Biochemist: The target is a DUF6683 family protein from Halomonas desiderata, possibly just one domain of it: MASQFDELLRYNQMDPTDLADALTAYTVVMWLVANDRLDGQSDPARLKAVSEQIGPQFRAAPELRSLSPEQRAAEYERVAAMSLYGIAAYTAFEQKGDRSAKAELQAAAQESMQRVGWDLAALDITHRGFKPRR

The starting design is a 68-residue minibinder: MPPPSSRFSASALIDELFSDEDSDELQRLKRLFRRYVAEQTGDEDIDEAVDEILDELVSIVISFIRFR

Predicted complex (target, then binder):
Amino acid sequence: MASQFDELLRYNQMDPTDLADALTAYTVVMWLVANDRLDGQSDPARLKAVSEQIGPQFRAAPELRSLSPEQRAAEYERVAAMSLYGIAAYTAFEQKGDRSAKAELQAAAQESMQRVGWDLAALDITHRGFKPRR
Amino acid sequence: MPPPSSRFSASALIDELFSDEDSDELQRLKRLFRRYVAEQTGDEDIDEAVDEILDELVSIVISFIRFR
């Protein structure tokens, strides 16, 4: 399940054992899904800025730092799975031209993140990281 | 007293994702994808097909996600 996610992190010179890097990649994937941007090549400079902005915040969070090695591995696998299922579903629905299913997926990403304060539809990815849209 | 609101709220995201309850987010994503798989394979052997079809579809776009 997680091997292509590990590869994604490695391609980007991130650490596939680092839960903060995993959360960073997951957050970006959810933003791309919610904003219908996953089907195009992203701007590496902007995504690098996002990782520099949010990666340290995840790494510093007490909730992450308090996990045992076993808990970290389990949470990494869950984060990887959510990312990969999001990518796969998006690709499937895009290839089929299934707009209803794609809208349902976009809503899933937006609603889950908005519940915890990440209003993806209200954010842009800029050369300074995530910023309020407009 | 909750912490000041943040545009990223890293702690809130981690608390939600790592709660003791089953993650609704993961199950919702799985259901959407498994529905697609069922349409491709019919009503049999969905579990066996999921991983293979997921790997194929991911491979198409995953290289577009570049931080460098």
């Amino acid at each position: 399940m997680a091997s292509q996610f590990d590869e994604l992190l490695r391609y980007n010179q991130m650490d596939p054992t680092d839960l903060a890097d995993a959360l960073t990649a997951y957050t970006v994937v959810m933003w791309l899904v919610a904003n219908d941007r996953l089907d195009g090549q992203s701007d590496p400079a902007r995504l690098k800025a996002v990782s520099e902005q949010i990666g340290p915040q995840f790494r510093a969070a007490p909730e992450l730092r308090s996990l045992s090695p076993e808990q970290r591995a389990a949470e990494y696998e869950r984060v990887a799975a959510m990312s990969l299922y999001g990518i796969a579903a998006y690709t499937a629905f895009e290839q089929k031209g299934d707009r209803s299913a794609k809208a349902e997926l976009q809503a899933a990403a937006q609603e889950s993140m908005q519940r915890v304060g990440w209003d993806l539809a209200a954010l842009d990815i800029t050369h300074r990281g995530f910023k309020p849209r407009r | 007293m909750p912490p000041p609101s943040s545009r990223f709220s890293a702690s809130a995201l981690i608390d939600e994702l790592f709660s003791d309850e089953d993650s609704d987010e993961l199950q919702r994503l799985k259901r959407l994808f498994r529905r697609y798989v069922a349409e491709q394979t019919g009503d049999e052997d969905i579990d066996e097909a999921v991983d293979e079809i997921l790997d194929e579809l991911v491979s198409i776009v995953i290289s577009f996600i570049r931080f460098r």

How does it sit?

Structural biologist: Its three helices lie against a mostly helical target. The first covers the target's Phe58 and Val116, the second runs past Met82 and Tyr85, and the third crosses Ala88 and Thr91. The binder's tail reaches the target's Asn12 and Leu47. Every structure and effect on binding here comes from prediction, so each is a plausible guess rather than a measurement.

Biochemist: What happens with Ile14Met+Phe18Tyr+Arg66Phe+Phe67Tyr?

Structural biologist: This candidate is predicted to impair binding severely, and has no reliable placement. The original first-helix residues touch target leucines, while the original tail residues contact the target's Tyr11 and Val28. Adding hydroxyls to greasy sites may be costly, but no mutation can be singled out. We keep the start as the working design.

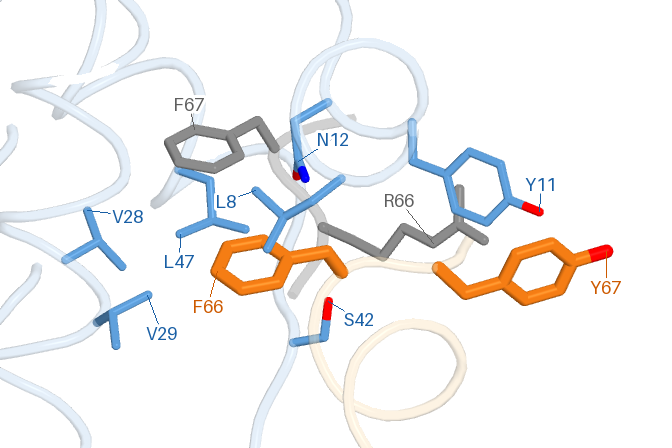
Arg66Phe+Phe67Tyr near the target's Tyr11, Asn12 and Val28, with old side chains gray, new ones orange and target residues blue. Each close-up shows one of several predicted models, with close polar atoms joined by dashes; some don't hold up in repeat predictions, and the text doesn't count them.

Biochemist: And Lys30Arg, in the second helix?

Structural biologist: Predicted binding is about the same, so lysine stays. Both long, positive side chains rest against the target's Tyr85, apparently doing the same job.

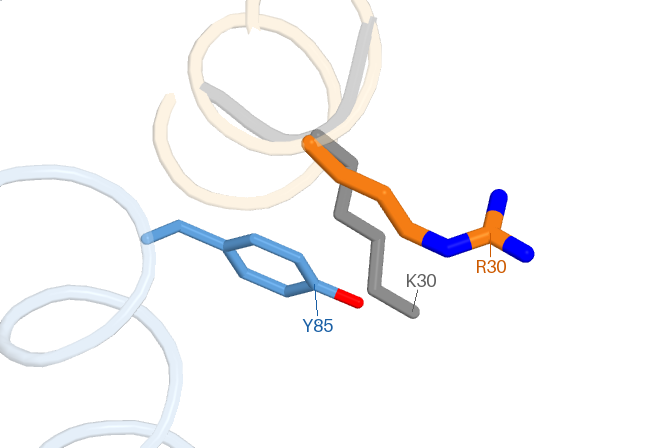
Lys30Arg beside the target's Tyr85.

Biochemist: What about Met1Ser+Arg7Pro+Ala10Ile+Asp22Gly?

Structural biologist: Together they are predicted to improve binding, and this becomes the working design. In the opening loop, Arg7 only grazes the target's Gly117, whereas proline settles against the target's Leu123 and Pro132. Ile10, in the first helix, keeps alanine's partners, Gln57 and Phe58. Positions 1 and 22 have little or no contact either way. Proline's nonpolar ring could explain the gain, though its effect isn't isolated.

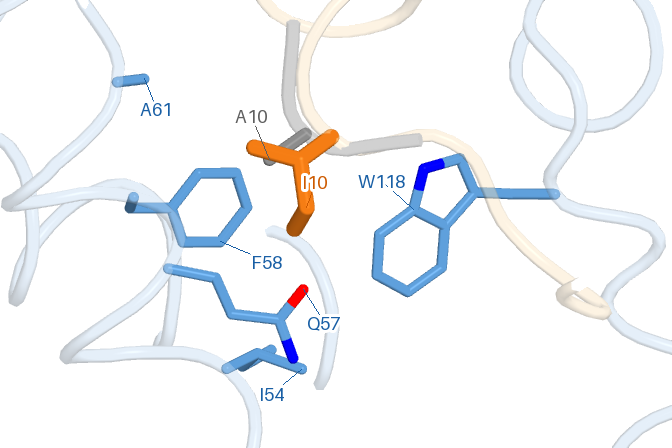
Ala10Ile near the target's Gln57, Phe58 and Trp118.

Biochemist: How does Leu26Ile+Lys30Arg+Ile65Val+Phe67Gln fare?

Structural biologist: It is predicted to impair binding and is dropped. In the second helix, Ile26 loses the target's Ala81 and Arg30 adds Met82. In the tail, Val65 trades the target's Leu8, Leu32 and Leu38 for Tyr11, and Gln67 holds none of phenylalanine's contacts. I suspect the smaller, more polar tail.

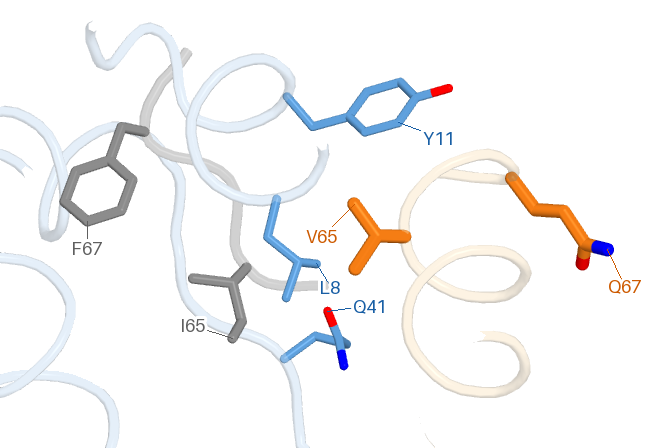
Ile65Val+Phe67Gln near the target's Leu8, Tyr11 and Gln41, with the old binder overlaid on the new pose.

Biochemist: What does Phe67Leu do alone?

Structural biologist: It is predicted to impair binding, so phenylalanine stays. The ring contacts the target's Asn12, Met14, Val28, Leu47 and Ser51, while leucine finds no stable partner. The binder's Phe64 also loses its backbone pairing with the target's Ser42. Being hydrophobic seems insufficient here.

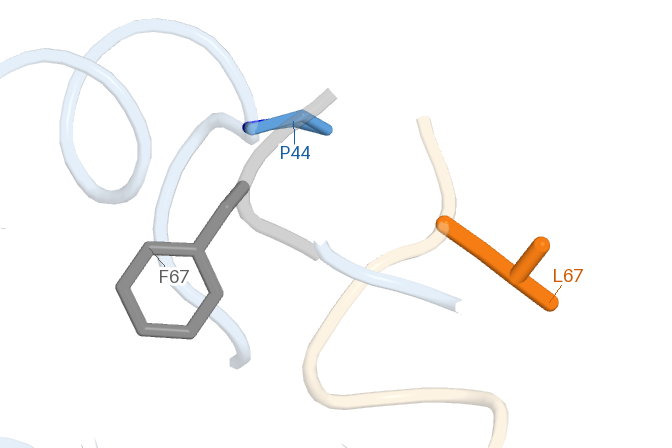
Phe67Leu near the target's Pro44, with the old binder overlaid on the new pose.

Biochemist: What about Ser9Asn+Ser19Ala+Phe33Leu+Tyr36Phe?

Structural biologist: We'd expect these to impair binding greatly, and they are discarded. The loop positions keep their backbone hydrogen bonds, and Asn9 adds one to the target's Gly117. In the second helix, Phe36 keeps tyrosine's partners, but Leu33 loses the target's Ala88. The salt bridge from binder Glu39 to target Lys96 also disappears. A smaller residue 33 may loosen the fit, though these changes don't clearly explain so large a drop.

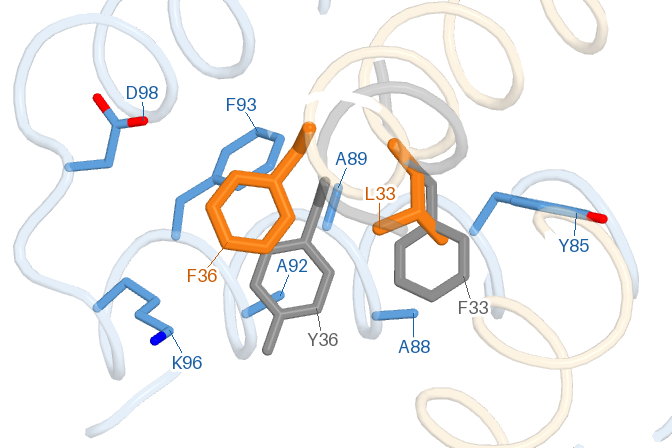
Phe33Leu+Tyr36Phe along the target's Tyr85, Ala88, Ala92 and Lys96.

Biochemist: And Phe8Trp, in the opening loop?

Structural biologist: Binding is predicted to stay much as it is, so we retain phenylalanine. Tryptophan keeps the target's Gln53, Trp118 and Phe130, exchanges Ile54 for Leu123, and adds hydrogen bonds to Gln57 and Gly117. Extra contacts need not bring a net gain.

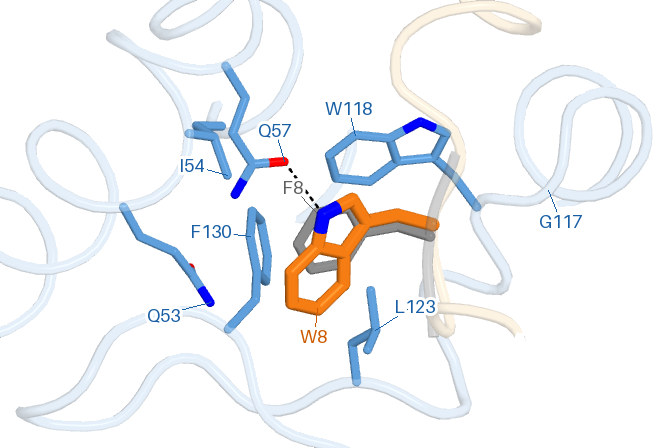
Phe8Trp among the target's Gln57, Trp118, Leu123 and Phe130.

Biochemist: What comes of Ser11Ala+Leu26Phe+Glu39Lys+Leu57Val?

Structural biologist: This candidate is predicted to impair binding sharply and is set aside. Ala11 cannot make serine's hydrogen bond to the target's Glu63, and the charge reversal at 39 removes the bridge to the target's Lys96. In the third helix, Val57 gains the target's Ile87 but loses Thr91 and Ala92. Phe26 adds the target's Tyr85. Any of the losses could contribute.

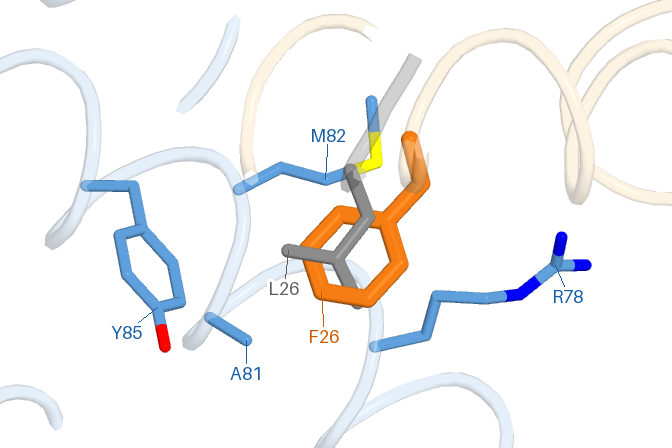
Leu26Phe beside the target's Ala81, Met82 and Tyr85.

Biochemist: And Phe8His?

Structural biologist: Predicted binding hardly changes, and the working design stands. Yet the smaller, more polar histidine keeps none of phenylalanine's contacts, including the target's Trp118 and Phe130. Taken with tryptophan's result, that suggests this side chain contributes little.

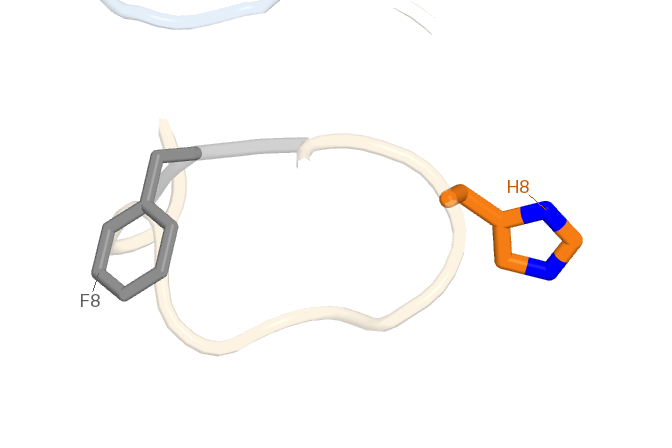
Phe8His, with the old binder overlaid on the new pose and no target residue close enough to draw.

Biochemist: How about Ser11Ala+Leu13Asp+Ile62Arg+Arg68Gln?

Structural biologist: They are predicted to impair binding heavily, leaving no trustworthy pose, and are rejected. Leu13, in the first helix, normally nestles among the target's Phe58, Met113, Val116 and Trp118, and Ile62, in the third, meets Gln4 and Leu8. Charges at those largely nonpolar contacts probably cost much, since they must shed water. Losing Ser11's hydrogen bond or Arg68's contact with the target's Lys48 could also matter.

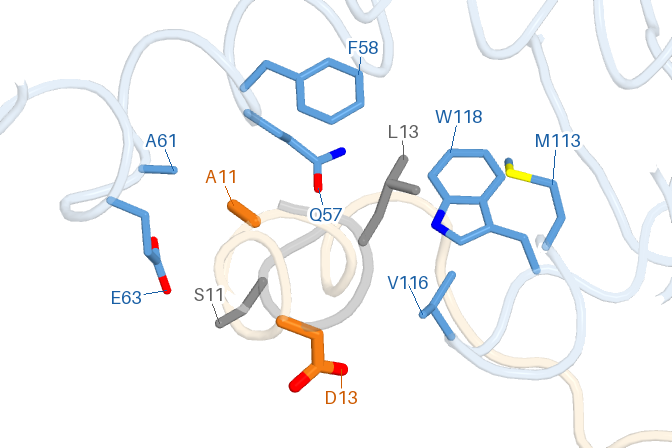
Ser11Ala+Leu13Asp near the target's Phe58, Glu63 and Val116, with the variant overlaid on the earlier pose.

Biochemist: What does Leu57Ala do by itself?

Structural biologist: That one mutation is predicted to impair binding greatly, so leucine remains. Alanine still touches the target's Ala88 and Thr91, but exchanges Ala92 for Ile87. Elsewhere, binder Leu54 loses target Tyr85, binder Asp55 loses its hydrogen bond to target Gln4, and the Lys96 bridge breaks. Leucine's bulk probably seats the third helix against the target's small residues, which also fits the earlier valine candidate.

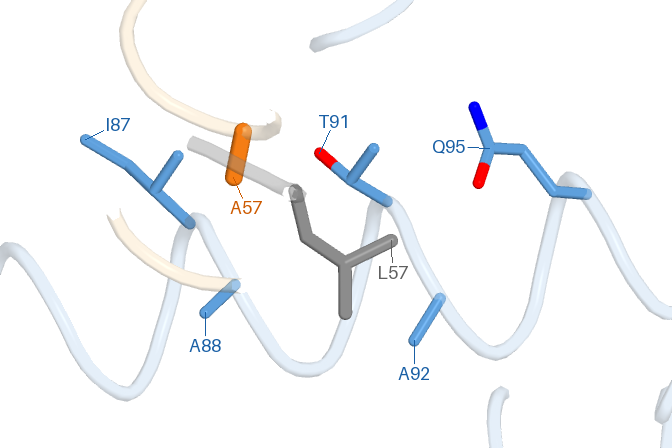
Leu57Ala facing the target's Ile87, Ala88, Thr91 and Ala92.

Biochemist: And Ser23Glu, early in the second helix?

Structural biologist: It is predicted to improve binding and joins the working design. Serine only brushes the target's Arg78, whereas the longer, negatively charged glutamate forms a salt bridge with it. Little else moves, so that pairing is the likely reason.

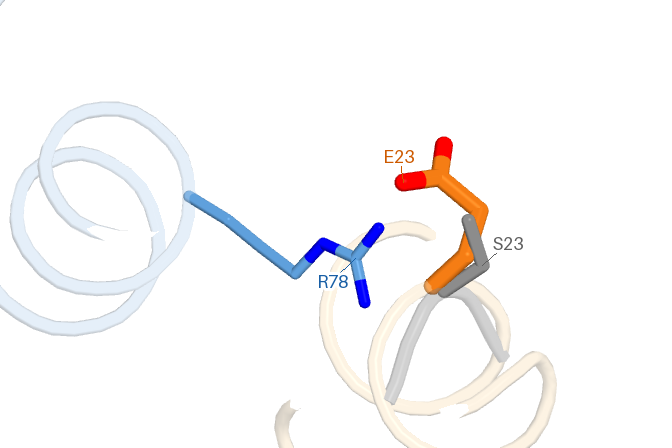
Ser23Glu beside the target's Arg78.

Biochemist: What about Val61Phe, in the third helix?

Structural biologist: Phenylalanine is predicted to impair binding, so valine stays. The ring keeps the target's Leu38 and adds Ile87, but far away binder Phe18 loses target Leu19, and binder Ser19 loses its hydrogen bond to target Arg78. Perhaps the extra bulk shifts the whole binder.

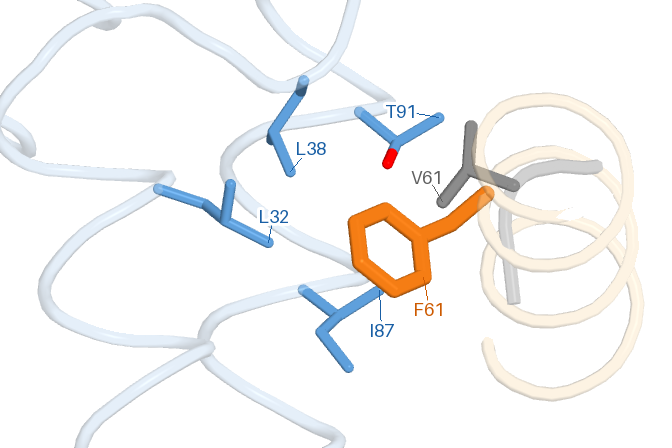
Val61Phe near the target's Leu32, Leu38 and Ile87.

Biochemist: What if Ile10Ala restores the starting residue?

Structural biologist: The prediction is essentially unchanged, and we keep isoleucine. Both touch the target's Gln57 and Phe58. The earlier joint gain therefore probably owes little to Ala10Ile.

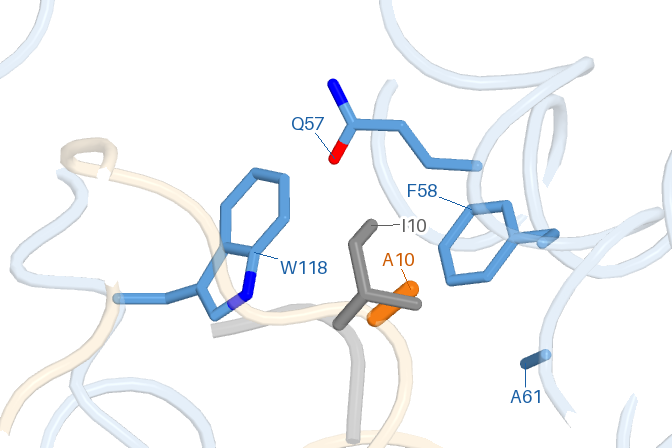
Ile10Ala beside the target's Gln57 and Phe58.

Biochemist: And Phe64Tyr, at the end of the third helix?

Structural biologist: It looks neutral for predicted binding and isn't adopted. Either ring lies along the target's Asp39, Gly40 and Gln41, with the same backbone hydrogen bonding to Ser42. This polar loop seems to accommodate the hydroxyl without using it.

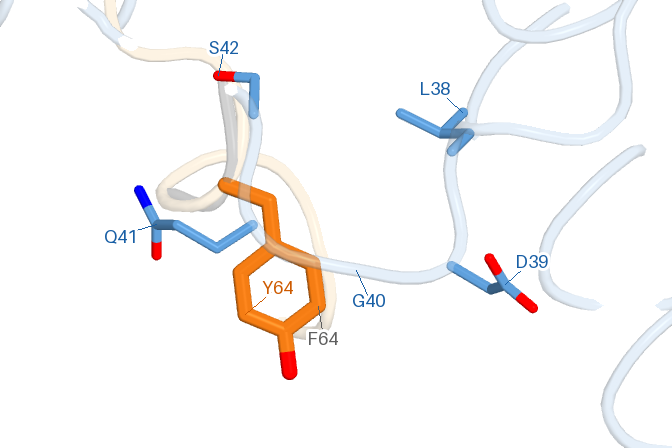
Phe64Tyr along the target's loop from Leu38 to Ser42.

Biochemist: How does Ile10Phe compare?

Structural biologist: Predicted binding is about level, so isoleucine remains. The ring adds the target's Ile54 and Trp118 to the existing contacts, while the binder's Phe8 gives up Ile54. Position 10 appears to accept small and large nonpolar residues alike.

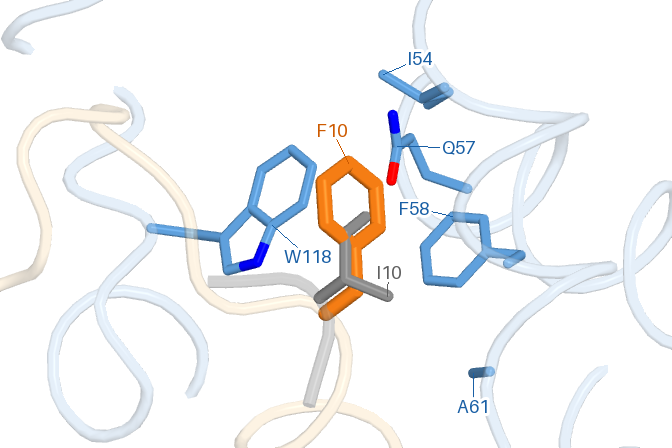
Ile10Phe among the target's Ile54, Gln57, Phe58 and Trp118.

Biochemist: What about Pro4Ala+Leu32Phe+Ile65Val+Phe67Leu?

Structural biologist: The set is predicted to impair binding and isn't kept. Position 4, in the opening loop, has no lasting contact either way. Phe32, in the second helix, adds the target's Phe93 and Ala108. But Val65 loses the target's Leu32 and Asn12, and Leu67 merely skims Leu47. The tail is the likely cause, given the earlier result for Phe67Leu alone.

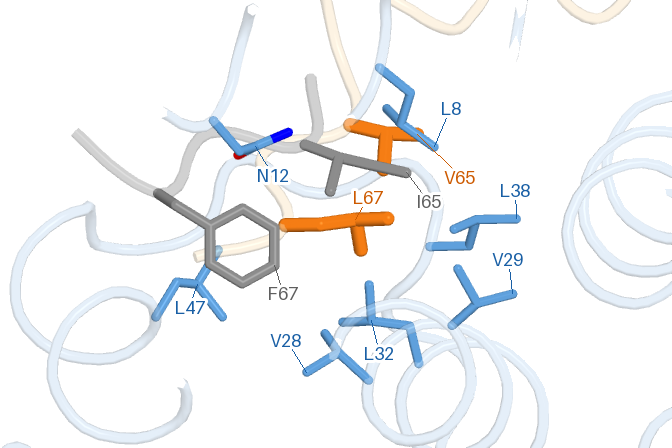
Ile65Val+Phe67Leu near the target's Leu8, Asn12 and Leu47, with the old binder overlaid on the new pose.

Biochemist: And Phe67Leu alone, now with Glu23 present?

Structural biologist: Again it is predicted to impair binding, and phenylalanine stays. Leucine holds the target's Asn12 this time, but misses Met14, Val28, Leu47 and Ser51. The binder's Phe64 again loses its backbone pairing with the target's Ser42, suggesting that the ring at 67 steadies its neighbors.

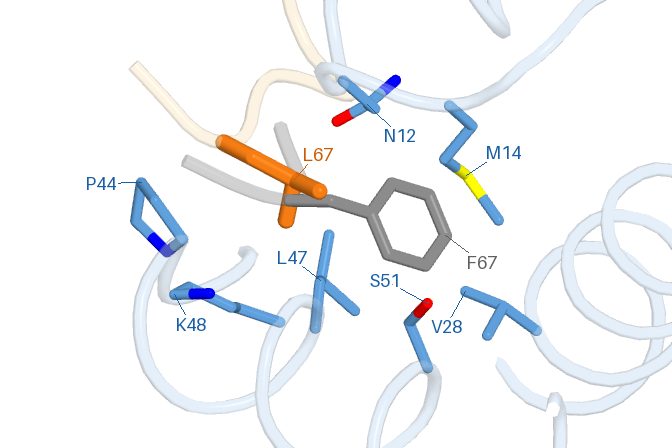
Phe67Leu near the target's Asn12, Met14, Val28 and Leu47.

Biochemist: Which design comes out best overall?

Structural biologist: The one carrying Met1Ser+Arg7Pro+Ala10Ile+Asp22Gly+Ser23Glu, which is predicted to improve binding over the start and has a confidently modelled interface. Its sequence is: SPPPSSPFSISALIDELFSDEGEDELQRLKRLFRRYVAEQTGDEDIDEAVDEILDELVSIVISFIRFR

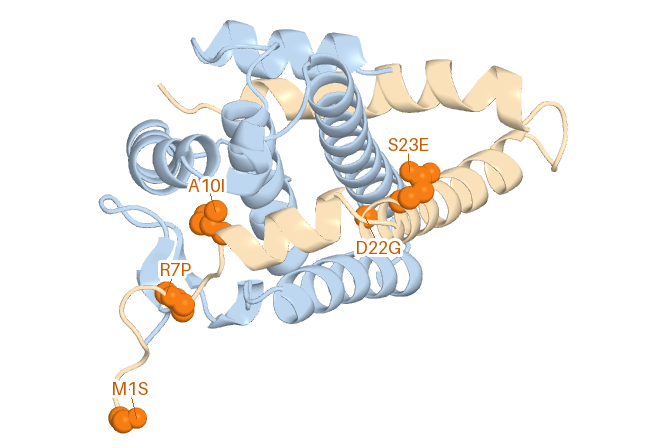
The final complex, with the target pale blue, the binder pale orange and side chains that differ from the start as orange spheres.

Biochemist: So what does this target want from a binder?

Structural biologist: The predictions favor well-fitted hydrophobic side chains, with complementary charges alongside. Single mutations give the clearest support for leucine at binder position 57, against the target's Ala88, Thr91 and Ala92; phenylalanine at 67, reaching Met14, Val28 and Leu47; and glutamate at 23, paired with Arg78. At 61, compact valine is favored over phenylalanine.

Less certainly, because they change only in groups, the predictions favor the binder's Pro7, its nonpolar Leu13, Ile14, Phe18, Phe33, Ile62 and Ile65, and its Glu39 facing the target's Lys96. Binder positions 8, 10, 30 and 64 tolerate the alternatives tried.

The predictions argue against shrinking 57, replacing the ring at 67 or putting charges into nonpolar patches, and against assuming that more contacts mean a better design.